# Substitutions in a minibinder against bacterial dihydrofolate reductase

Target, bacterial dihydrofolate reductase: MTPRRLSILVAMAQNRVIGKDNTLPWRLPPDLKRFKALTMGHPIIMGRKTYESIGRPLPGRTSIIVTRQPDYKAEGAIVVGSLATALRTCYECADTAESFIIGGAEIFQQALTVCDRLYITEIQKDFEGDVLFPKFSQGEWRETSREKHHLDDDGLEYHFVVLDRKWN

Starting binder: ELTPDEQMLKIMMKYLKMYFSGEEQENFMKKHEERLKNFDFDSPEDQKFLKKFRDMVVDKMYGPDEEEKKKQQ

Co-folded model of the target and the binder:
């Protein structure tokens, strides 16, 4: 069982970096605003390390944590043993039309084989980092939207990109 | 290697500097400078502070803004 639309939501640098030292390596308030707008009221699925970098369930969203650690506990979040179980849990949330996978790299790798949509913030600069977004076959995806933006204060260019999977 | 609480403090300080206004940062630091300099990860009072600090930062970055709060009423 899967939600009606399963989406990945990720911001990545030009060199595909998505994290450094369990933090975001960039300051990008418009991306946080977009993240909130897309995810508020929806299930969000993440791995243990991503959850621990935040430290608590996100307000107004159903936080689902995927981990193989037995007896892992996270007050206010749903802890499951696999992505498959996380997806079944999202189906049982009767009011959701879309669920979001927000990281990290291992969960992204698994989700890339089954998700319907990628929401990618493409940051047009290289950043140093220790976590990369997994490579994926571009031919399986159609770019359906690209909004080009820049920050007013330092001119950092970023694009909000939507890719939809080409289903048969 | 940092403990989970040490890592959390480091992360939340980084995001305070990145996402809060200069006035907000200055006010926070004026209020808490001595605690942060002498932070005791084994103190129940400082552990409670760290959780409150985390909640403040998470709410700033990921929580509903004023428009979202009005919709929830």
């Amino acid at each position: 069982m899967t939600p009606r639309r399963l989406s990945i939501l990720v911001a990545m640098a030009q060199n595909r970096v998505i994290g450094k030292d369990n933090t975001l390596p960039w300051r990008l308030p418009p991306d946080l605003k977009r993240f909130k707008a897309l995810t508020m009221g929806h299930p969000i699925i993440m791995g243990r390390k991503t959850y621990e970098s935040i430290g608590r369930p996100l307000p107004g969203r159903t936080s689902i944590i995927v981990t193989r650690q037995p007896d892992y506990k996270a007050e206010g979040a749903i802890v499951v043993g696999s992505l498959a179980t996380a997806l079944r849990t999202c189906y049982e949330c009767a009011d959701t039309a879309e669920s979001f996978i927000i990281g990290g790299a291992e969960i992204f790798q698994q989700a890339l084989t089954v998700c319907d949509r990628l929401y990618i913030t493409e940051i047009q600069k290289d950043f140093e980092g220790d976590v990369l977004f997994p490579k994926f076959s571009q031919g399986e995806w159609r770019e359906t939207s690209r909004e080009k933006h820049h920050l007013d204060d330092d001119g950092l260019e970023y694009h909000f990109v939507v890719l939809d999977r080409k289903w048969n | 290697e940092l403990t989970p609480d040490e890592q959390m403090l480091k992360i939340m300080m980084k995001y305070l500097k990145m996402y809060f206004s200069g006035e907000e940062q200055e006010n926070f630091m004026k209020k808490h400078e001595e605690r942060l300099k002498n932070f005791d990860f084994d103190s129940p009072e400082d552990q409670k502070f760290l959780k409150k600090f985390r909640d403040m930062v998470v709410d700033k970055m990921y929580g509903p803004d004023e428009e979202e709060k009005k919709k929830q009423q």

All structures and outcomes here are computed predictions, with no experimental confirmation.

## Q7G

Q: Binder Gln7, in helix 1, only grazes target Asn22. Does Q7G weaken the binder's predicted hold?

A: Yes, greatly, and the starting design remains the baseline. The variant cannot be placed confidently on the target. With so little contact at stake, the likelier cause is that flexible glycine destabilizes the helix.

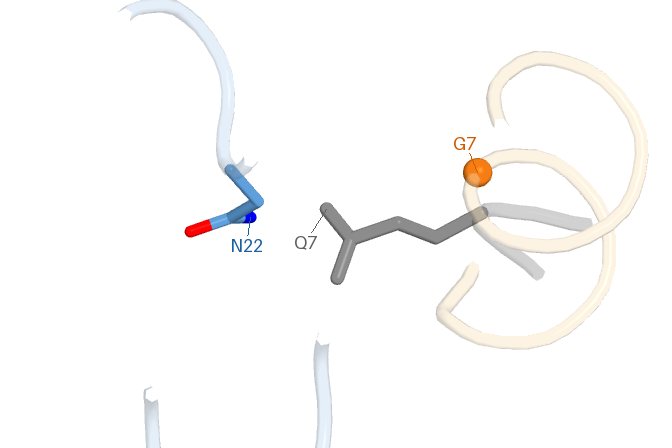
Q7G beside target Asn22, with the old side chain gray, the new residue orange and the target blue. Only one of the repeated predictions is pictured each time, with dashes for its possible hydrogen bonds; the text follows the consensus of the predictions, so the two can differ.

## Y62W

Q: Binder Tyr62, in helix 3, rests against target Leu32, Phe35 and Leu58, and its backbone hydrogen-bonds to target Arg61. Could Y62W boost binding?

A: Yes, predicted binding improves, making this the baseline. Trp62 keeps those contacts and reaches target Ile54, so its larger ring probably covers more of this hydrophobic patch.

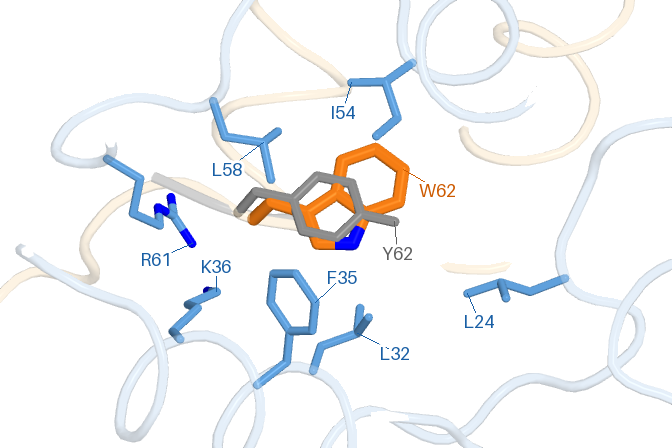
Y62W with target Leu32, Phe35, Ile54, Leu58 and Arg61.

## M12Q

Q: Binder Met12, in helix 1, brushes target Ser53 and Ile54. Does M12Q leave binding unchanged?

A: No, predicted binding rises, and M12Q joins the baseline. Gln12 makes no consistent target contact, and binder Trp62 loses target Leu32, so the contacts do not explain the gain.

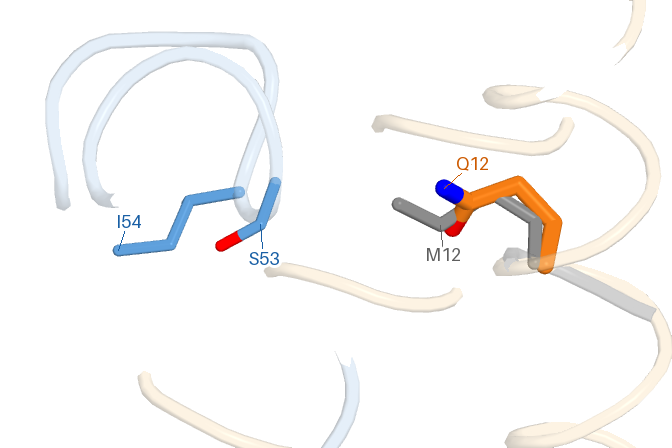
M12Q with target Ser53 and Ile54.

## Y19W

Q: Binder Tyr19, in helix 1, hydrogen-bonds to the backbone of target Trp26 and Leu28 and lies against Arg27, Pro29 and Leu32. Is Y19W an improvement or a regression?

A: A predicted regression, so the baseline stands. Trp19 touches target Arg27, Leu28, Pro29 and Leu32, but the hydrogen bonds disappear. Losing the tyrosine hydroxyl plausibly costs more than the larger ring returns in this design.

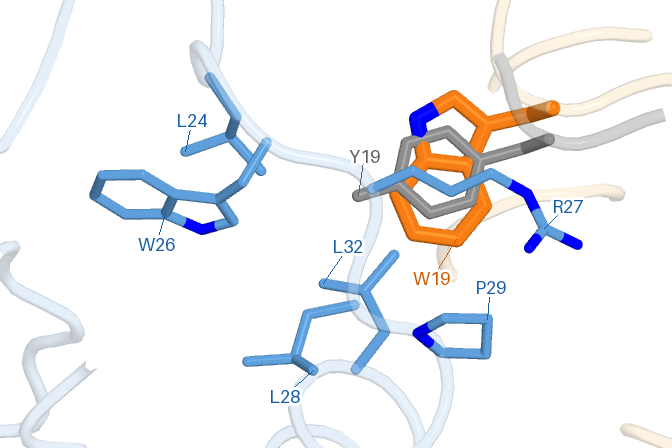
Y19W with target Trp26, Arg27, Leu28, Pro29 and Leu32.

## Q7R

Q: Binder Gln7 still makes only glancing contact with target Asn22. Does Q7R loosen the binder's hold?

A: No, the predicted hold is about the same, and the baseline keeps Gln7. Arg7 leans on and hydrogen-bonds to target Asn22, while binder Trp62 regains target Leu32. The new hydrogen bond may merely replace one with water.

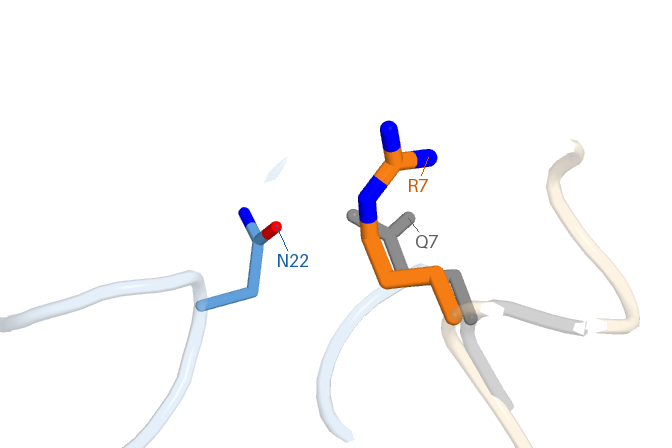
Q7R with target Asn22.

## M61I

Q: Binder Met61, in helix 3, sits against target Leu32. Could M61I strengthen binding?

A: No, predicted binding falls sharply, and Met61 stays. No reliable binding arrangement emerges. Isoleucine is also hydrophobic, but it branches next to the backbone and may not fit where flexible methionine does.

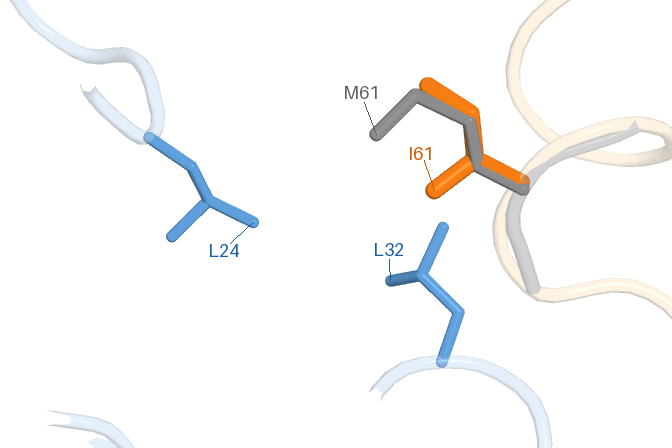
M61I with target Leu24 and Leu32.

## Q7R+Y19W+W62Y+G63E

Q: Binder Gln7 grazes target Asn22, Tyr19 bonds to the target backbone, and Trp62 covers target Phe35, Ile54 and Leu58. The backbone of binder Gly63, in a loop, hydrogen-bonds to target Lys36. Does Q7R+Y19W+W62Y+G63E leave binding unchanged?

A: No, predicted binding goes up, and all four enter the baseline. Glu63 forms salt bridges with target Lys36 and Arg61 and touches Pro59. Arg7 meets target Asn22, Trp19 again lacks tyrosine's hydrogen bonds, and Tyr62 covers target Leu32, Phe35, Ile54 and Leu58. Elsewhere, binder Asp59 gains a salt bridge with target Arg56, while binder Met18 loses target Arg27.

Since Q7R alone is neutral and Y19W alone harmful, the new charge pairing is a plausible explanation, but this design isolates no single substitution.

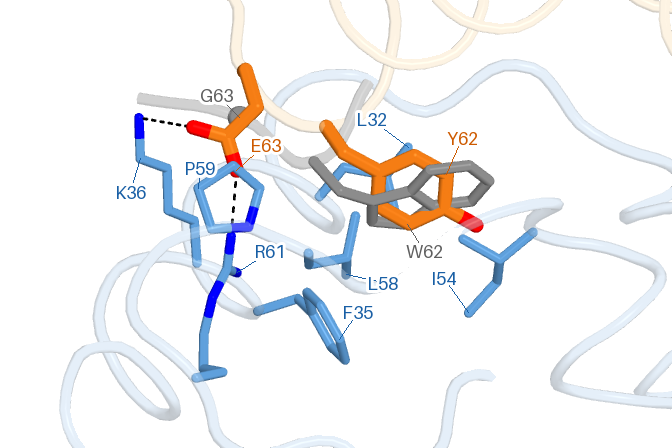
W62Y+G63E with target Leu32, Phe35, Lys36, Ile54, Leu58, Pro59 and Arg61.

## M61V

Q: Binder Met61 still rests on target Leu32. Does M61V improve on the baseline or fall behind it?

A: It falls behind in predicted binding and is dropped. Val61 scarcely reaches target Leu32, and binder Tyr62 loses target Phe35, although binder Lys14 gains a hydrogen bond to the backbone of target Lys20. As with isoleucine, a shorter, branched side chain seems a poor replacement.

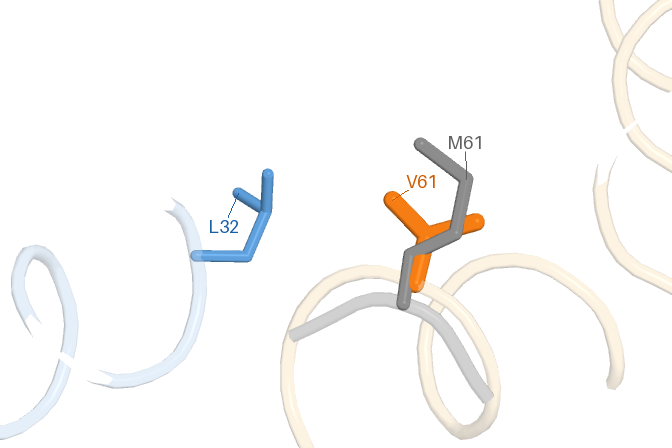
M61V with target Leu32.

## L16F

Q: Binder Leu16, in helix 1, has no lasting contact with the target. Does L16F reduce the binder's hold?

A: No, the predicted hold becomes firmer, and L16F joins the baseline. Phe16 has no lasting target contact either. However, binder Ile11 and Tyr15 now engage target Ser53, and binder Lys14 forms a salt bridge with target Asp21. Hydrogen bonds from binder Lys14 to target Thr23 and binder Arg54 to target Gly55 are lost. The ring may act indirectly by adjusting how helix 1 sits.

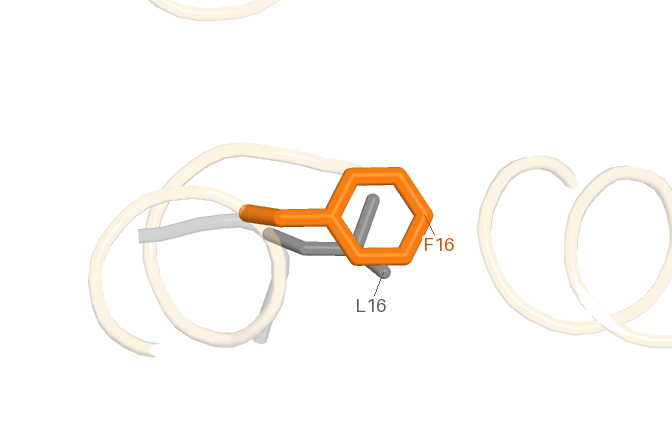
L16F, with no target residue near enough to show.

## Y15F

Q: Binder Tyr15, in helix 1, touches target Thr23 and hydrogen-bonds to Ser53 and the Leu24 backbone. Could Y15F boost binding?

A: No, it is predicted to reduce binding, so Tyr15 stays. Phe15 lies against target Thr23 and Leu24 without those hydrogen bonds, and binder Ile11 loses target Thr23. The missing hydroxyl probably helps anchor the helix.

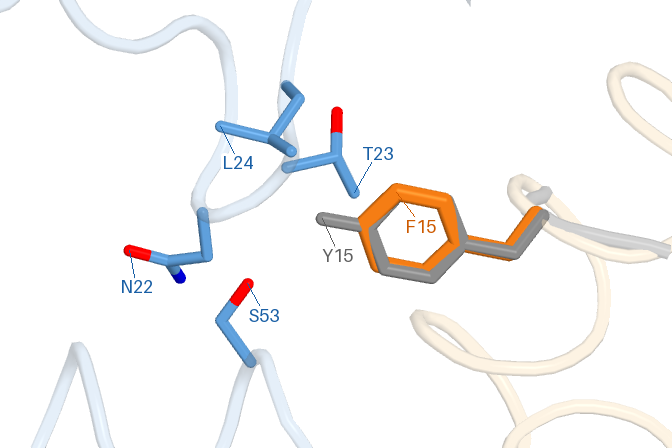
Y15F with target Asn22, Thr23, Leu24 and Ser53.

## Y62V

Q: Binder Tyr62 spans target Leu32, Phe35, Ile54 and Leu58. Does Y62V leave binding unchanged?

A: No, predicted binding drops steeply, and Tyr62 stays. Val62 reaches only target Leu32, and binder Tyr15 loses its bond to target Ser53. New hydrogen bonds from binder Gln12 and Arg54 to the target backbone do not compensate. Valine appears too small for a patch that suits tyrosine and tryptophan.

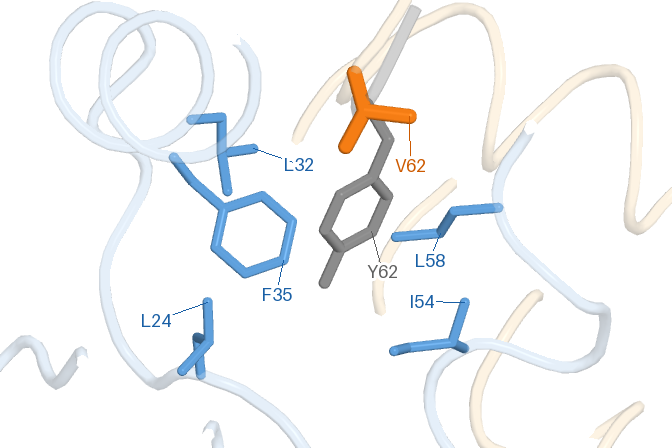
Y62V with target Leu24, Leu32, Phe35, Ile54 and Leu58.

## E63S

Q: Binder Glu63 forms salt bridges with target Lys36 and Arg61. Is E63S an improvement or a regression?

A: A large predicted regression, so Glu63 stays. Short, uncharged Ser63 loses the bridges and only skims target Lys36. This supports the inference that G63E contributes to the earlier combined gain.

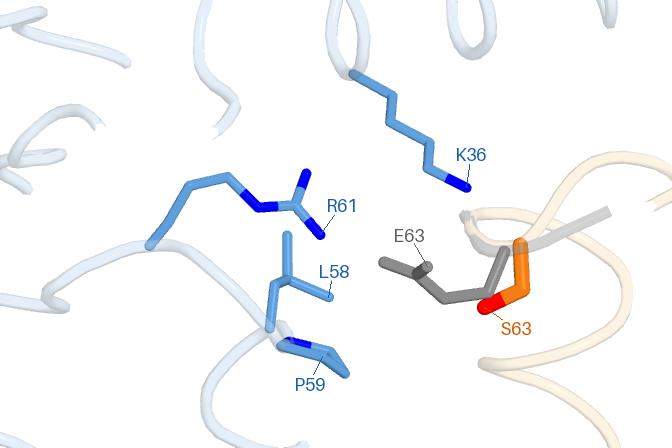
E63S with target Lys36, Leu58, Pro59 and Arg61.

## Q12E+R54A+D55E+M61L

Q: Binder Gln12 now hydrogen-bonds to the backbone of target Ile54. In binder helix 3, Arg54 lies against target Gly55 and the similarly charged Arg56, Asp55 pairs with that arginine, and Met61 touches target Leu32. Does Q12E+R54A+D55E+M61L weaken the hold?

A: Yes, the predicted hold is far weaker, and none is kept. The modelled complex is too uncertain to assign contacts. Replacing Met61 is a suspect, given its other variants, but any of these substitutions could contribute.

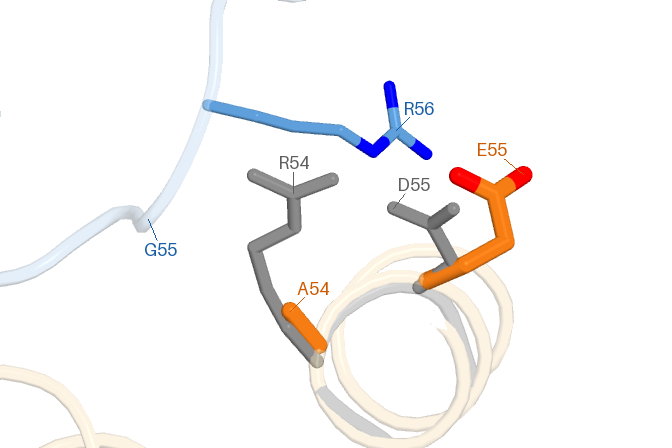
D55E+R54A overlaid on the baseline's pose, with target Gly55 and Arg56.

## Y15H+D55N+M61F+Y62F

Q: Binder Tyr15 bonds to target Leu24 and Ser53, Asp55 pairs with target Arg56, and Met61 and Tyr62 meet the patch around target Leu32. Could Y15H+D55N+M61F+Y62F strengthen binding?

A: No, predicted binding is much poorer, and the baseline stands. No dependable placement is found. The design removes hydroxyls and a negative charge while adding a rigid ring, and these effects cannot be separated.

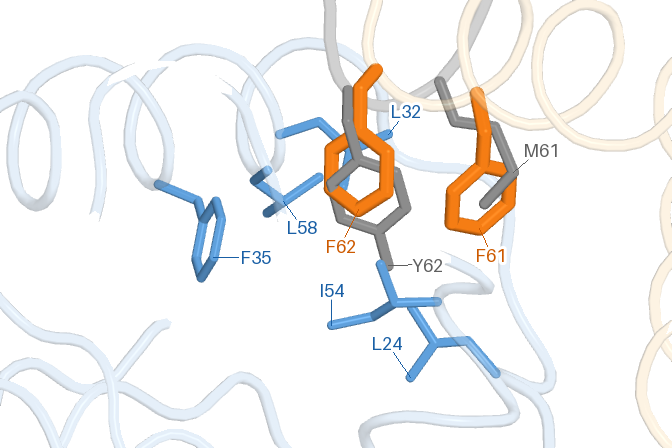
Y62F+M61F with target Leu24, Leu32, Phe35, Ile54 and Leu58.

## D55T

Q: Binder Asp55 makes a salt bridge with target Arg56. Does D55T leave binding unchanged?

A: No, predicted binding declines greatly, and Asp55 stays. Thr55 hardly reaches target Arg56, which also loses its packing with binder Arg54, though binder Met8 gains contact with target Glu52. The aspartate probably both holds Arg56 and offsets repulsion between the arginines.

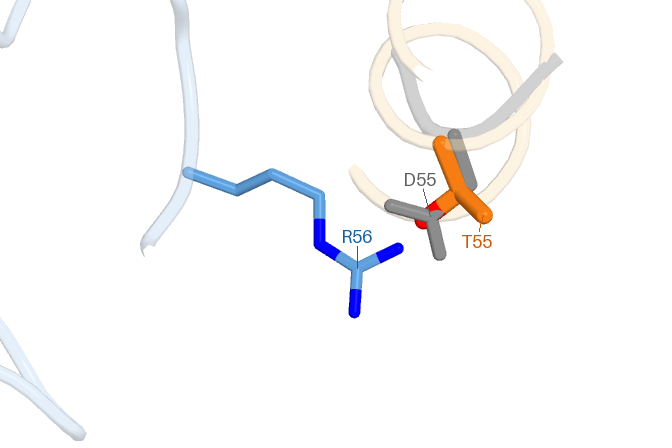
D55T with target Arg56.

## Q7R+M12Q+L16F+Y19W+G63E

The best design overall carries these substitutions and is predicted to bind far better than the start, with a confidently modelled interface.

Its sequence: ELTPDERMLKIQMKYFKMWFSGEEQENFMKKHEERLKNFDFDSPEDQKFLKKFRDMVVDKMYEPDEEEKKKQQ

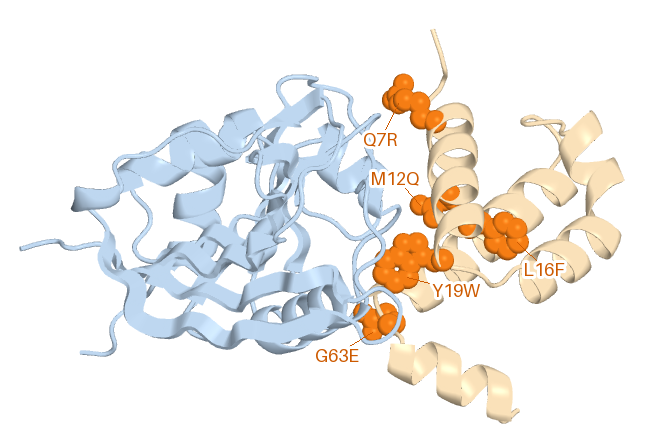
The final complex, with the target pale blue, the binder pale orange and side chains that differ from the start as orange spheres.

## What this target wants from a binder

The predictions favor acidic side chains facing the target's positive charges: binder Asp55, accompanied by Asp59, at target Arg56, and binder Glu63 at target Lys36 and Arg61. The target's hydrophobic patch of Leu32, Phe35, Ile54 and Leu58 suits a large aromatic residue, tyrosine or tryptophan, at binder position 62, with unbranched methionine at 61.

In binder helix 1, they favor Tyr15 with its hydroxyl, along with Gln12 and Phe16, whose benefits may be indirect. Arg7, which ends up paired with target Glu52, and Trp19 are carried along, but neither helps when tried alone.

The predictions argue against glycine at binder position 7, phenylalanine at 15, isoleucine or valine at 61, a small side chain at 62, and short neutral residues at 55 or 63.